Designing an antibody Fv against MiaA

The surface this antibody Fv covers is a patch of helices and connecting loops on MiaA, the tRNA (adenosine(37)-N6)-dimethylallyltransferase of Gammaproteobacteria. It mixes small polar residues and exposed backbone with hydrophobic and charged side chains. All structures and binding outcomes here come from computed models of the complex, and none is measured.

Target sequence: PKAIFLMGPTASGKTALAIELRKILPVELISVDSARIYKGMDIGTAKPNAEELLAAPHRLLDIRDPSQAYSAADFRRDALAEMADITAAGRIPLLVGGTMLYFKALLEGLSPLP

Starting design: VH: QVQLKESGPGLVAPSQSLSITCTVSGFSLTKYDVNWVRQPPGKGLEWLGMILGDGLTLYNSALKSRLSISKDNSKSQVFLKMNSLHTDDTARYYCARSYNHAMGYWGQGTTLTVSS VL: DIQMTQSPASLSASVGETVTITCRASGNVGIDLAWYQQKQGKSPQLLVYYASRLADGVPSRFSGSGSGTQYSLKINSLQPEDFGSYYCQHNNDVPFTFGGGTKLEIK

Folding the sequences together gives this model.
């Protein structure tokens, strides 16, 4: 299945680029950011605002209470499930964020073991 | 209560292999990631690698050719193996459970001396 | 790999003083930065995660700040139990690189 990875540090303009991509491709966005998982952790996390979320809804944003643990393995499980749902709907997963650990956990988990 | 405890051989000759066991309690190895960190005498901390709850391993690339991390979920044990030991591998070795990707809970550490 | 440059390497201070330790990342790690305290002969202990959030049980005289590539740990009104070594560490990507450490000694 096809997927697009838009990787870069927080506040690098990734959300604006994702909004432009939605105009020309049938993508759905998956947030790849460890801090953005948590509800209410808005300071210093550069979360999309309400207008940006209307233009480009993100999956895996604000899905946990800050008191709950969330691991790289949890991210890999949830991201694969979202990617499967998006692909089944005939759309393209667009993974956007700056947590390189999460990207690596997702990609390494897809590779055959040596 | 979350606890981790390392055990290892203490003294090993150069060129031989190391095996250190981290025994955990108070949490499930299937739900939490465990890291390995070492500290040479009088020096700073060096991250060696980690094993995720689902078994995926990630390593410090500088040491990847010599390291292997594995676990036995049913025995609540995580294993660090290192081949081709040098005297520079003399250090205190720690295992640590992740907490929001930081290392929230640490073992007491076990000392490895590599000497002829 | 992202390198963490920590300063100062050592620092002498008196009880009651306020000190600041800094850490600079060679690449942007966002808020994926932790601070640890290590007392002599003991294991490290987590003080701060996500750059500014205190770990459970850590006194409020500790505070972390920063994002991107520049970070600080501030200790207000030093207490005798605060003397020891301090390390920053990023966890944005592997390897989870530590700073070189700061030894905080009583003056």
């Amino acid at each position: 299945p096809k997927a697009i990875f838009l990787m870069g540090p927080t506040a690098s303009g990734k959300t604006a680029l994702a909004i432009e991509l939605r105009k020309i491709l049938p993508v759905e966005l998956i947030s790849v950011d460890s801090a953005r998982i948590y509800k209410g952790m808005d300071i210093g996390t550069a979360k999309p605002n309400a207008e940006e979320l209307l233009a480009a809804p993100h999956r895996l944003l604000d899905i946990r209470d800050p008191s709950q643990a969330y691991s790289a393995a949890d991210f890999r499980r949830d991201a694969l499930a979202e990617m499967a749902d998006i692909t089944a709907a005939g759309r393209i997963p667009l993974l956007v964020g700056g947590t390189m650990l999460y990207f690596k956990a997702l990609l390494e988990g897809l590779s055959p073991l040596p | 209560q979350v606890q981790l405890k390392e055990s290892g051989p203490g003294l090993v000759a150069p060129s031989q292999s190391l095996s250190i066991t981290c025994t955990v309690s108070g949490f499930s190895l299937t739900k939490y990631d465990v890291n390995w960190v070492r500290q040479p005498p009088g020096k700073g901390l060096e991250w060696l690698g980690m094993i995720l709850g689902d078994g995926l391993t990630l390593y410090n690339s500088a040491l990847k050719s010599r390291l292997s991390i594995s676990k036995d979920n049913s025995k609540s044990q995580v294993f660090l193996k290192m081949n081709s030991l040098h005297t520079d591998d003399t250090a205190r070795y720690y295992c640590a459970r992740s907490y929001n990707h930081a290392m929230g809970y640490w073992g007491q550490g076990t000392t490895l001396t590599v000497s002829s | 790999d992202i390198q963490m440059t920590q300063s100062p390497a050592s620092l002498s201070a008196s009880v009651g003083e306020t000190v600041t330790i800094t850490c600079r990342a060679s690449g942007n790690v966002g808020i994926d930065l932790a601070w640890y305290q290590q007392k002599q002969g003991k294991s490290p202990q987590l003080l701060v995660y996500y750059a500014s959030r205190l770990a459970d049980g850590v006194p409020s005289r500790f505070s972390g700040s920063g994002s991107g590539t520049q970070y600080s740990l501030k200790i207000n009104s030093l207490q005798p139990e605060d003397f020891g070594s301090y390390y920053c560490q990023h966890n944005n990507d592997v390897p989870f690189t530590f700073g070189g450490g700061t030894k905080l000694e009583i003056k």

Numbering runs sequentially along each chain and follows no antibody scheme. At the start, heavy-chain CDR-H2 lies against target A72, R76, K104, A105 and E108, while CDR-H3 reaches target Y38, S71, L101 and Y102. Light-chain CDR-L1 and CDR-L2 cover target P9 and the region from S34 to M41, and CDR-L3 follows the target from G98 to K104. Each variant is built on and compared with the reference, the best design up to that point.

The binder carrying heavy-chain D54L, in CDR-H2, is predicted to underperform the reference. The aspartate forms a salt bridge with target R76, whereas leucine only rests against R76 and A73. Heavy-chain L52 also loses target A72, and heavy-chain L56 loses target A105. Nonpolar contact appears to be a poor exchange for a charge partner to this arginine.

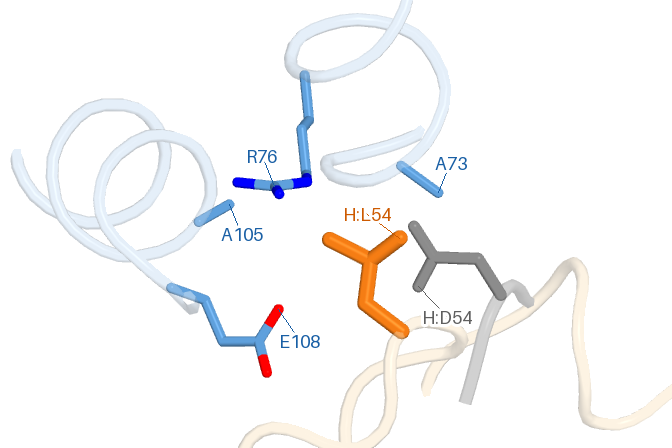
Heavy-chain D54L beside target A73, R76, A105 and E108, with the old side chain in gray, the new one in orange and target residues in blue. Throughout, dashed lines are the polar contacts of just the one model drawn; the description keeps to bonds found in a majority of the models.

By the model's reckoning, the light-chain Y50P variant is about as good a binder as the reference. The CDR-L2 tyrosine lies across target S34, Y38 and M41, while proline merely grazes M41. Light-chain R53 loses its contact with M41, and heavy-chain H101 gains one with target A72. The contacts do not explain why so much packing can go at so little cost. The reference keeps its tyrosine.

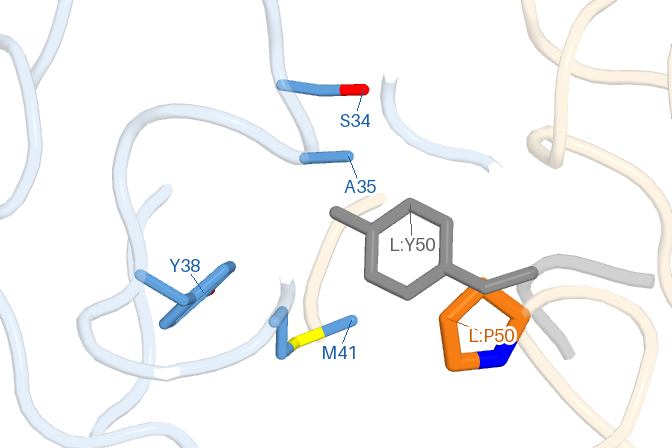
Light-chain Y50P with target S34, A35, Y38 and M41.

Predicted binding strength for light-chain F96Y, in CDR-L3, is about level with the reference. Either ring sits against target L101, and the added hydroxyl finds no partner on the target. The aromatic ring seems to supply what is useful here, and the mutation is not kept.

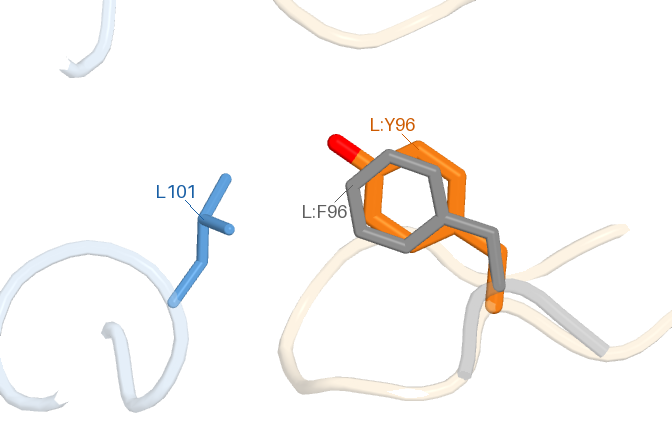
Light-chain F96Y next to target L101.

A variant combining heavy-chain K31Q and N100I with light-chain N92K is expected to underperform the reference by a wide margin. The model cannot place it reliably, so its new contacts are unknown. In the reference, heavy-chain K31 only brushes target S71, and heavy-chain N100 hydrogen-bonds to target Y38. Light-chain N92 bonds to the backbone of target G98, and its own backbone pairs with that of target M100 and L101. Losing the asparagine side-chain bonds is a plausible cause, but no single mutation can be blamed.

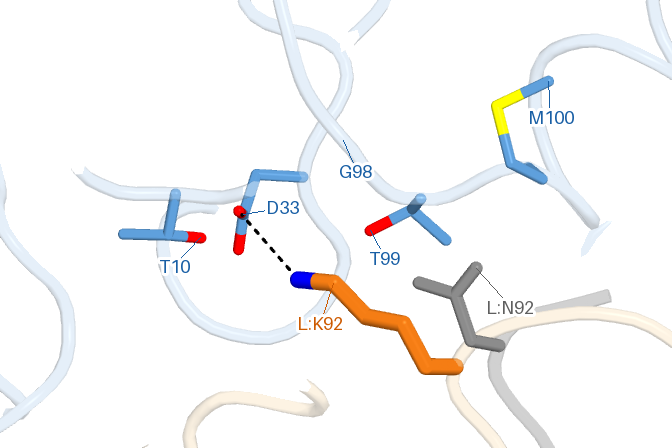
Light-chain N92K among target T10, D33, G98, T99 and M100.

In the model's estimate, heavy-chain D54S with light-chain D32E and D93S makes a far weaker binder than the reference. Again, no dependable bound structure emerges. The serines remove the charges that pair with target R76 and K104, and the glutamate lengthens a side chain that hydrogen-bonds to target S34. The lost charge pairing may account for the drop, though the individual effects cannot be separated.

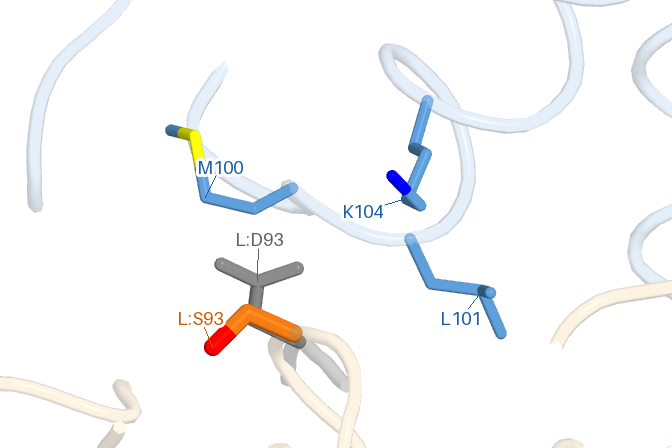
Light-chain D93S near target M100, L101 and K104.

Computed binding strength for heavy-chain N100H, in CDR-H3, is higher than for the reference. Histidine keeps the asparagine's hydrogen bond to target Y38, packs against that tyrosine and adds a hydrogen bond to the backbone of target P66. A flat ring with polar nitrogens probably suits these target loops because it offers surface contact and hydrogen bonding together. This variant becomes the reference.

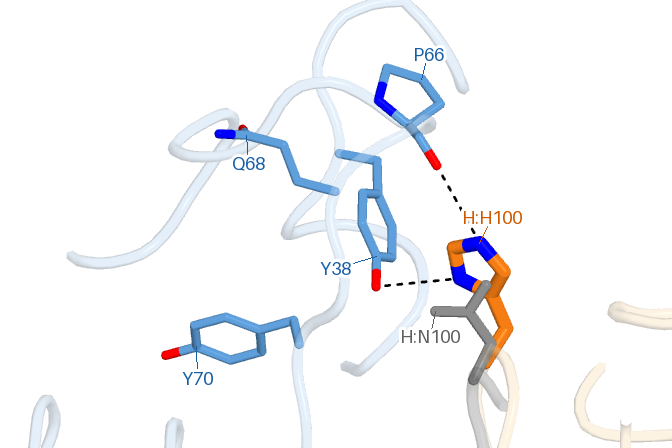
Heavy-chain N100H with target Y38, P66, Q68 and Y70.

The binder carrying light-chain Y50F is predicted to roughly match the reference. Phenylalanine covers target S34, A35, Y38 and M41 just as tyrosine does in this reference. Elsewhere, heavy-chain H101 trades its contact with target L101 for a hydrogen bond to the backbone of target Y70. The hydroxyl appears dispensable in this setting, and the reference is unchanged.

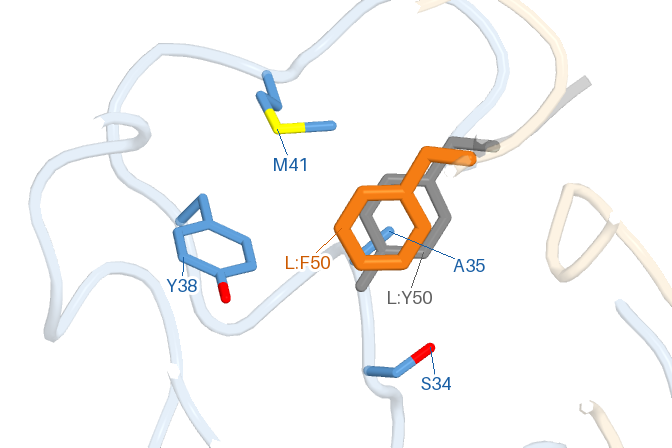
Light-chain Y50F against target S34, A35, Y38 and M41.

By the model's reckoning, the heavy-chain D54E variant is a weaker binder than the reference. Glutamate still touches target A73, but the salt bridge to target R76 is gone even though the charge is the same. The extra methylene likely puts the carboxylate out of position, so length seems to matter along with charge. Aspartate stays.

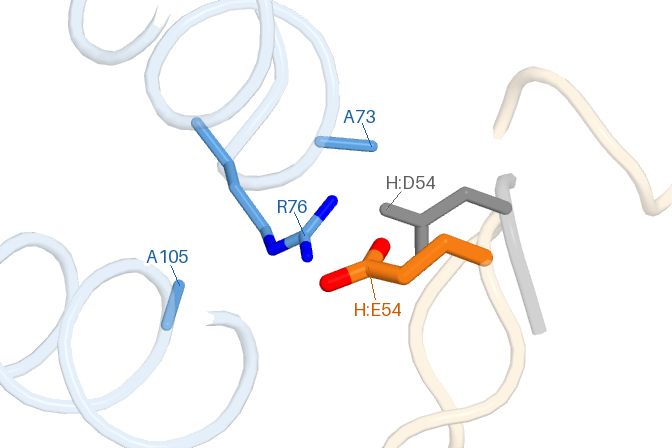
Heavy-chain D54E near target A73, R76 and A105.

Predicted binding strength for light-chain N92L, in CDR-L3, is far lower than for the reference. The backbone pairing with target M100 and L101 survives, but the hydrogen bond to the backbone of target G98 does not. Leucine is close to asparagine in size and shape, which points to the polar amide as the missing feature. A nonpolar side chain probably leaves this piece of target backbone covered without a partner.

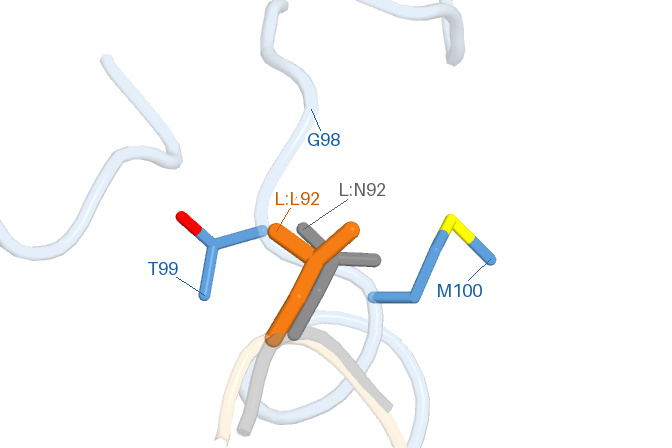
Light-chain N92L beside target G98, T99 and M100.

A variant with heavy-chain D33V and H100L and light-chain V94D is expected to fall well short of the reference. Its position on the target is too uncertain to read contacts from. In the reference, heavy-chain D33 lies at the fringe of target S71 and A72, heavy-chain H100 bonds to target Y38 and P66, and light-chain V94 rests on target K104. Leucine cannot make the histidine's side-chain hydrogen bonds, but the other mutations could contribute just as much.

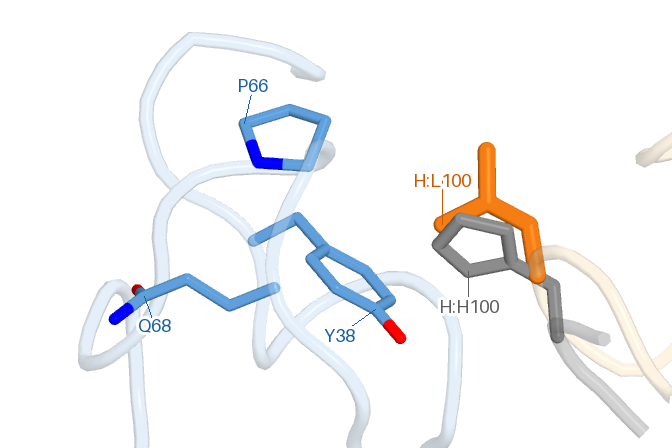
Heavy-chain H100L with target Y38, P66 and Q68.

In the model's estimate, heavy-chain L58F, in CDR-H2, makes a stronger binder than the reference. Leucine reaches only target K104, while phenylalanine spans K104 and L101 on the same helix. The broader ring plausibly gives better cover to the nonpolar patch formed by the target leucine and the lysine's hydrocarbon stem. The predicted gain comes even though heavy-chain H101 loses target L101 and light-chain V94 eases away from target K104. This variant is the new reference.

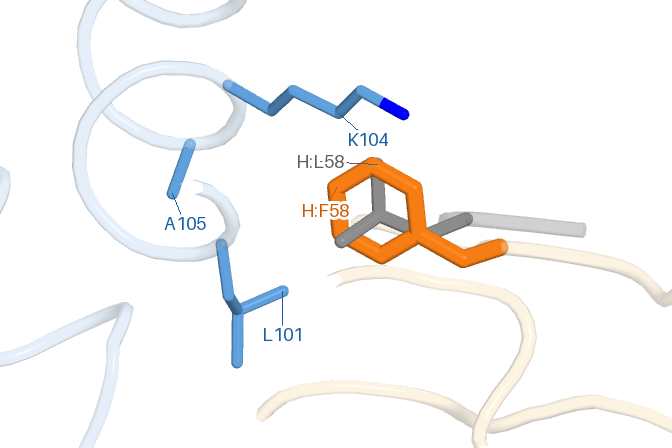
Heavy-chain L58F against target L101, K104 and A105.

Computed binding strength for light-chain V94G is far lower than for the reference. Valine now makes only glancing contact with target L101 and K104, and glycine retains a trace of contact with K104. So small a change in contacts does not explain the drop. One possibility is that glycine loosens CDR-L3, which also carries light-chain N92 and D93.

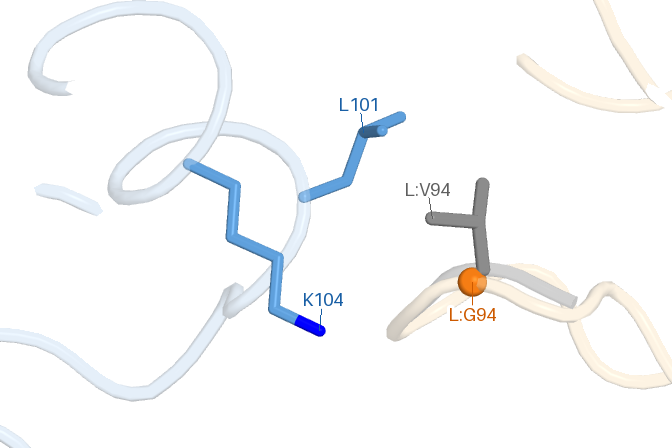
Light-chain V94G near target L101 and K104.

The binder carrying heavy-chain D54Y is predicted to underperform the reference. Tyrosine lies against target A73 and R76 and hydrogen-bonds to the backbone of target A105, while light-chain Y50 picks up contact with target S34. These additions apparently cannot make up for the salt bridge to R76. Leucine, glutamate and tyrosine all lose that bridge, and all are predicted to weaken binding.

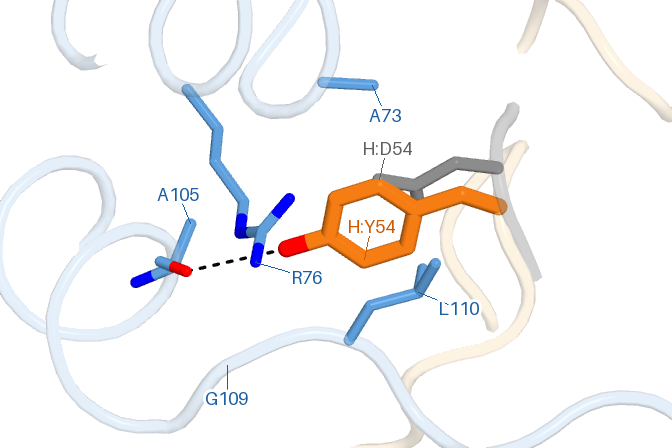
Heavy-chain D54Y with target A73, R76, A105, G109 and L110.

By the model's reckoning, heavy-chain G53S and H101N with light-chain D32E make a stronger binder than the reference. In CDR-H2, serine adds a hydrogen bond to target S71 where glycine only skimmed target A73. In CDR-H3, asparagine keeps the hydrogen bond to target Y102 but gives up the histidine's packing on S71 and Y102. In CDR-L1, the aspartate of this reference hardly reaches target S34 and T99, whereas the longer glutamate hydrogen-bonds to them and packs against T99.

Nearby, heavy-chain H100 settles onto target P66, and light-chain Y50 gains a bond to the backbone of target S34. Better pairing with the target's hydroxyl groups is a reasonable explanation, but the credit belongs to the set, particularly since light-chain D32E also appears in an earlier combination that fares badly. All three mutations pass into the reference.

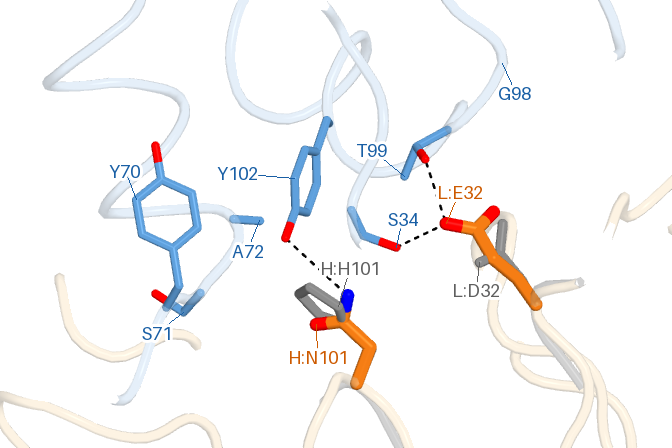
Heavy-chain H101N and light-chain D32E among target S34, Y70, S71, A72, G98, T99 and Y102.

Predicted binding strength for light-chain Y50K, R53F and V94W together is far lower than for the reference. Lysine keeps contact with target S34 but loses the tyrosine's hydrogen bonds to it and its packing on target A35 and M41. Phenylalanine rests on M41 much as arginine does. Tryptophan spreads over target A72, L101, K104 and A105, while heavy-chain L52 loses A72 and heavy-chain F58 loses L101 and K104. The bulky ring seems to displace the binder's own heavy chain, although its share of the loss is not isolated.

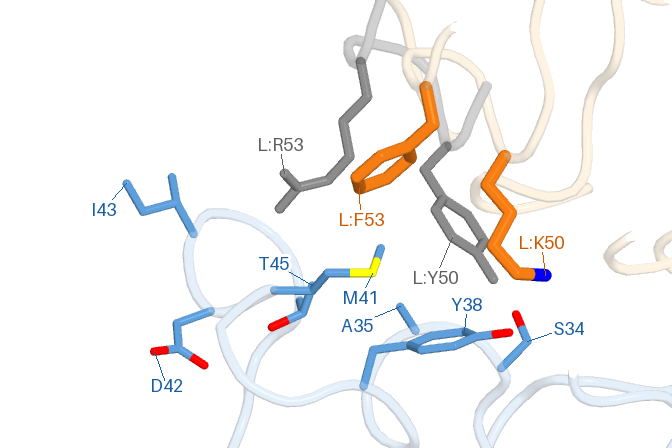
Light-chain Y50K and R53F with target S34, A35, Y38, M41, D42, I43 and T45.

The binder carrying light-chain N92I is expected to underperform the reference by a large margin. Isoleucine presses against target G98 in place of hydrogen-bonding to its backbone, and light-chain E32 loses its packing on target T99. The backbone pairing with target M100 and L101 persists. As with leucine, the result suggests that nonpolar contact cannot stand in for the asparagine's amide.

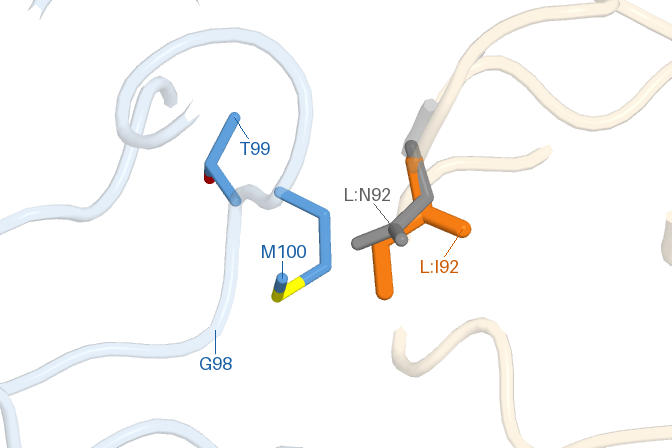
Light-chain N92I beside target G98, T99 and M100.

In the model's estimate, heavy-chain S53R with light-chain N28R and N92I makes a weaker binder than the reference. The heavy-chain arginine gives up the hydrogen bond to target S71, touches target A73 and forms a salt bridge with target D74, but comes close to the positive charge of target R77. The light-chain arginine sits on target P9, as the asparagine does. Isoleucine again lacks the bond to target G98, light-chain E32 loses its packing on target T99, and light-chain Y50 loses its bond to the backbone of target S34. The drop is milder than with N92I alone, so the arginines may compensate in part, though neither is tested separately.

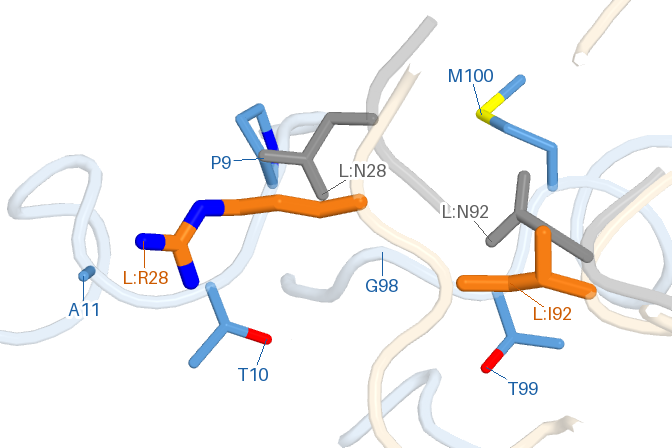
Light-chain N92I and N28R with target P9, T10, A11, G98, T99 and M100.

The best design overall carries heavy-chain G53S, L58F, N100H and H101N with light-chain D32E. It is predicted to bind far better than the starting design, and its interface is modelled with confidence.

Final design: VH: QVQLKESGPGLVAPSQSLSITCTVSGFSLTKYDVNWVRQPPGKGLEWLGMILSDGLTFYNSALKSRLSISKDNSKSQVFLKMNSLHTDDTARYYCARSYHNAMGYWGQGTTLTVSS VL: DIQMTQSPASLSASVGETVTITCRASGNVGIELAWYQQKQGKSPQLLVYYASRLADGVPSRFSGSGSGTQYSLKINSLQPEDFGSYYCQHNNDVPFTFGGGTKLEIK

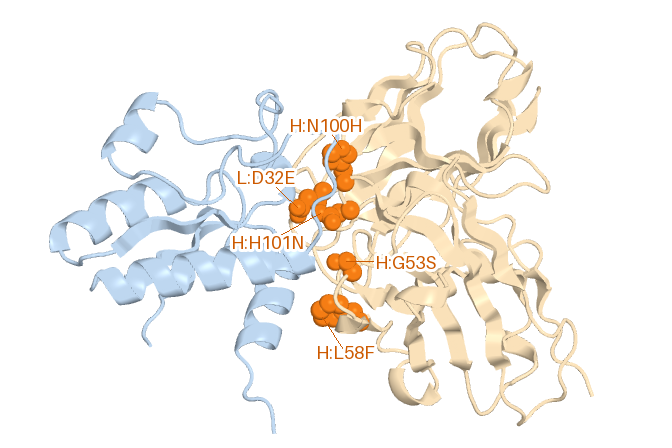
The whole final complex, with the target in pale blue, the binder in pale orange and side chains that differ from the start as orange spheres.

Against this surface, the predictions favor well-placed polar side chains alongside aromatic packing. The clearest preferences are asparagine at light-chain 92, bonding to the backbone of target G98, and aspartate at heavy-chain 54, pairing with target R76. They also favor histidine at heavy-chain 100 against target Y38 and P66, and phenylalanine at heavy-chain 58 over target L101 and K104. Heavy-chain S53, heavy-chain N101 and light-chain E32 are favored as a group, offering hydrogen bonds to target S71, Y102, S34 and T99. Light-chain D93 pairs with target K104 in the final model, although its value is not tested alone.

There is more latitude at light-chain 96, which accepts phenylalanine or tyrosine, and at light-chain 50, which tolerates phenylalanine or proline in the earlier references. The predictions argue against nonpolar side chains at light-chain 92, against replacing heavy-chain D54 even with glutamate, and against glycine at light-chain 94. Valine is the safest choice there, since a large ring may crowd the heavy chain off the target.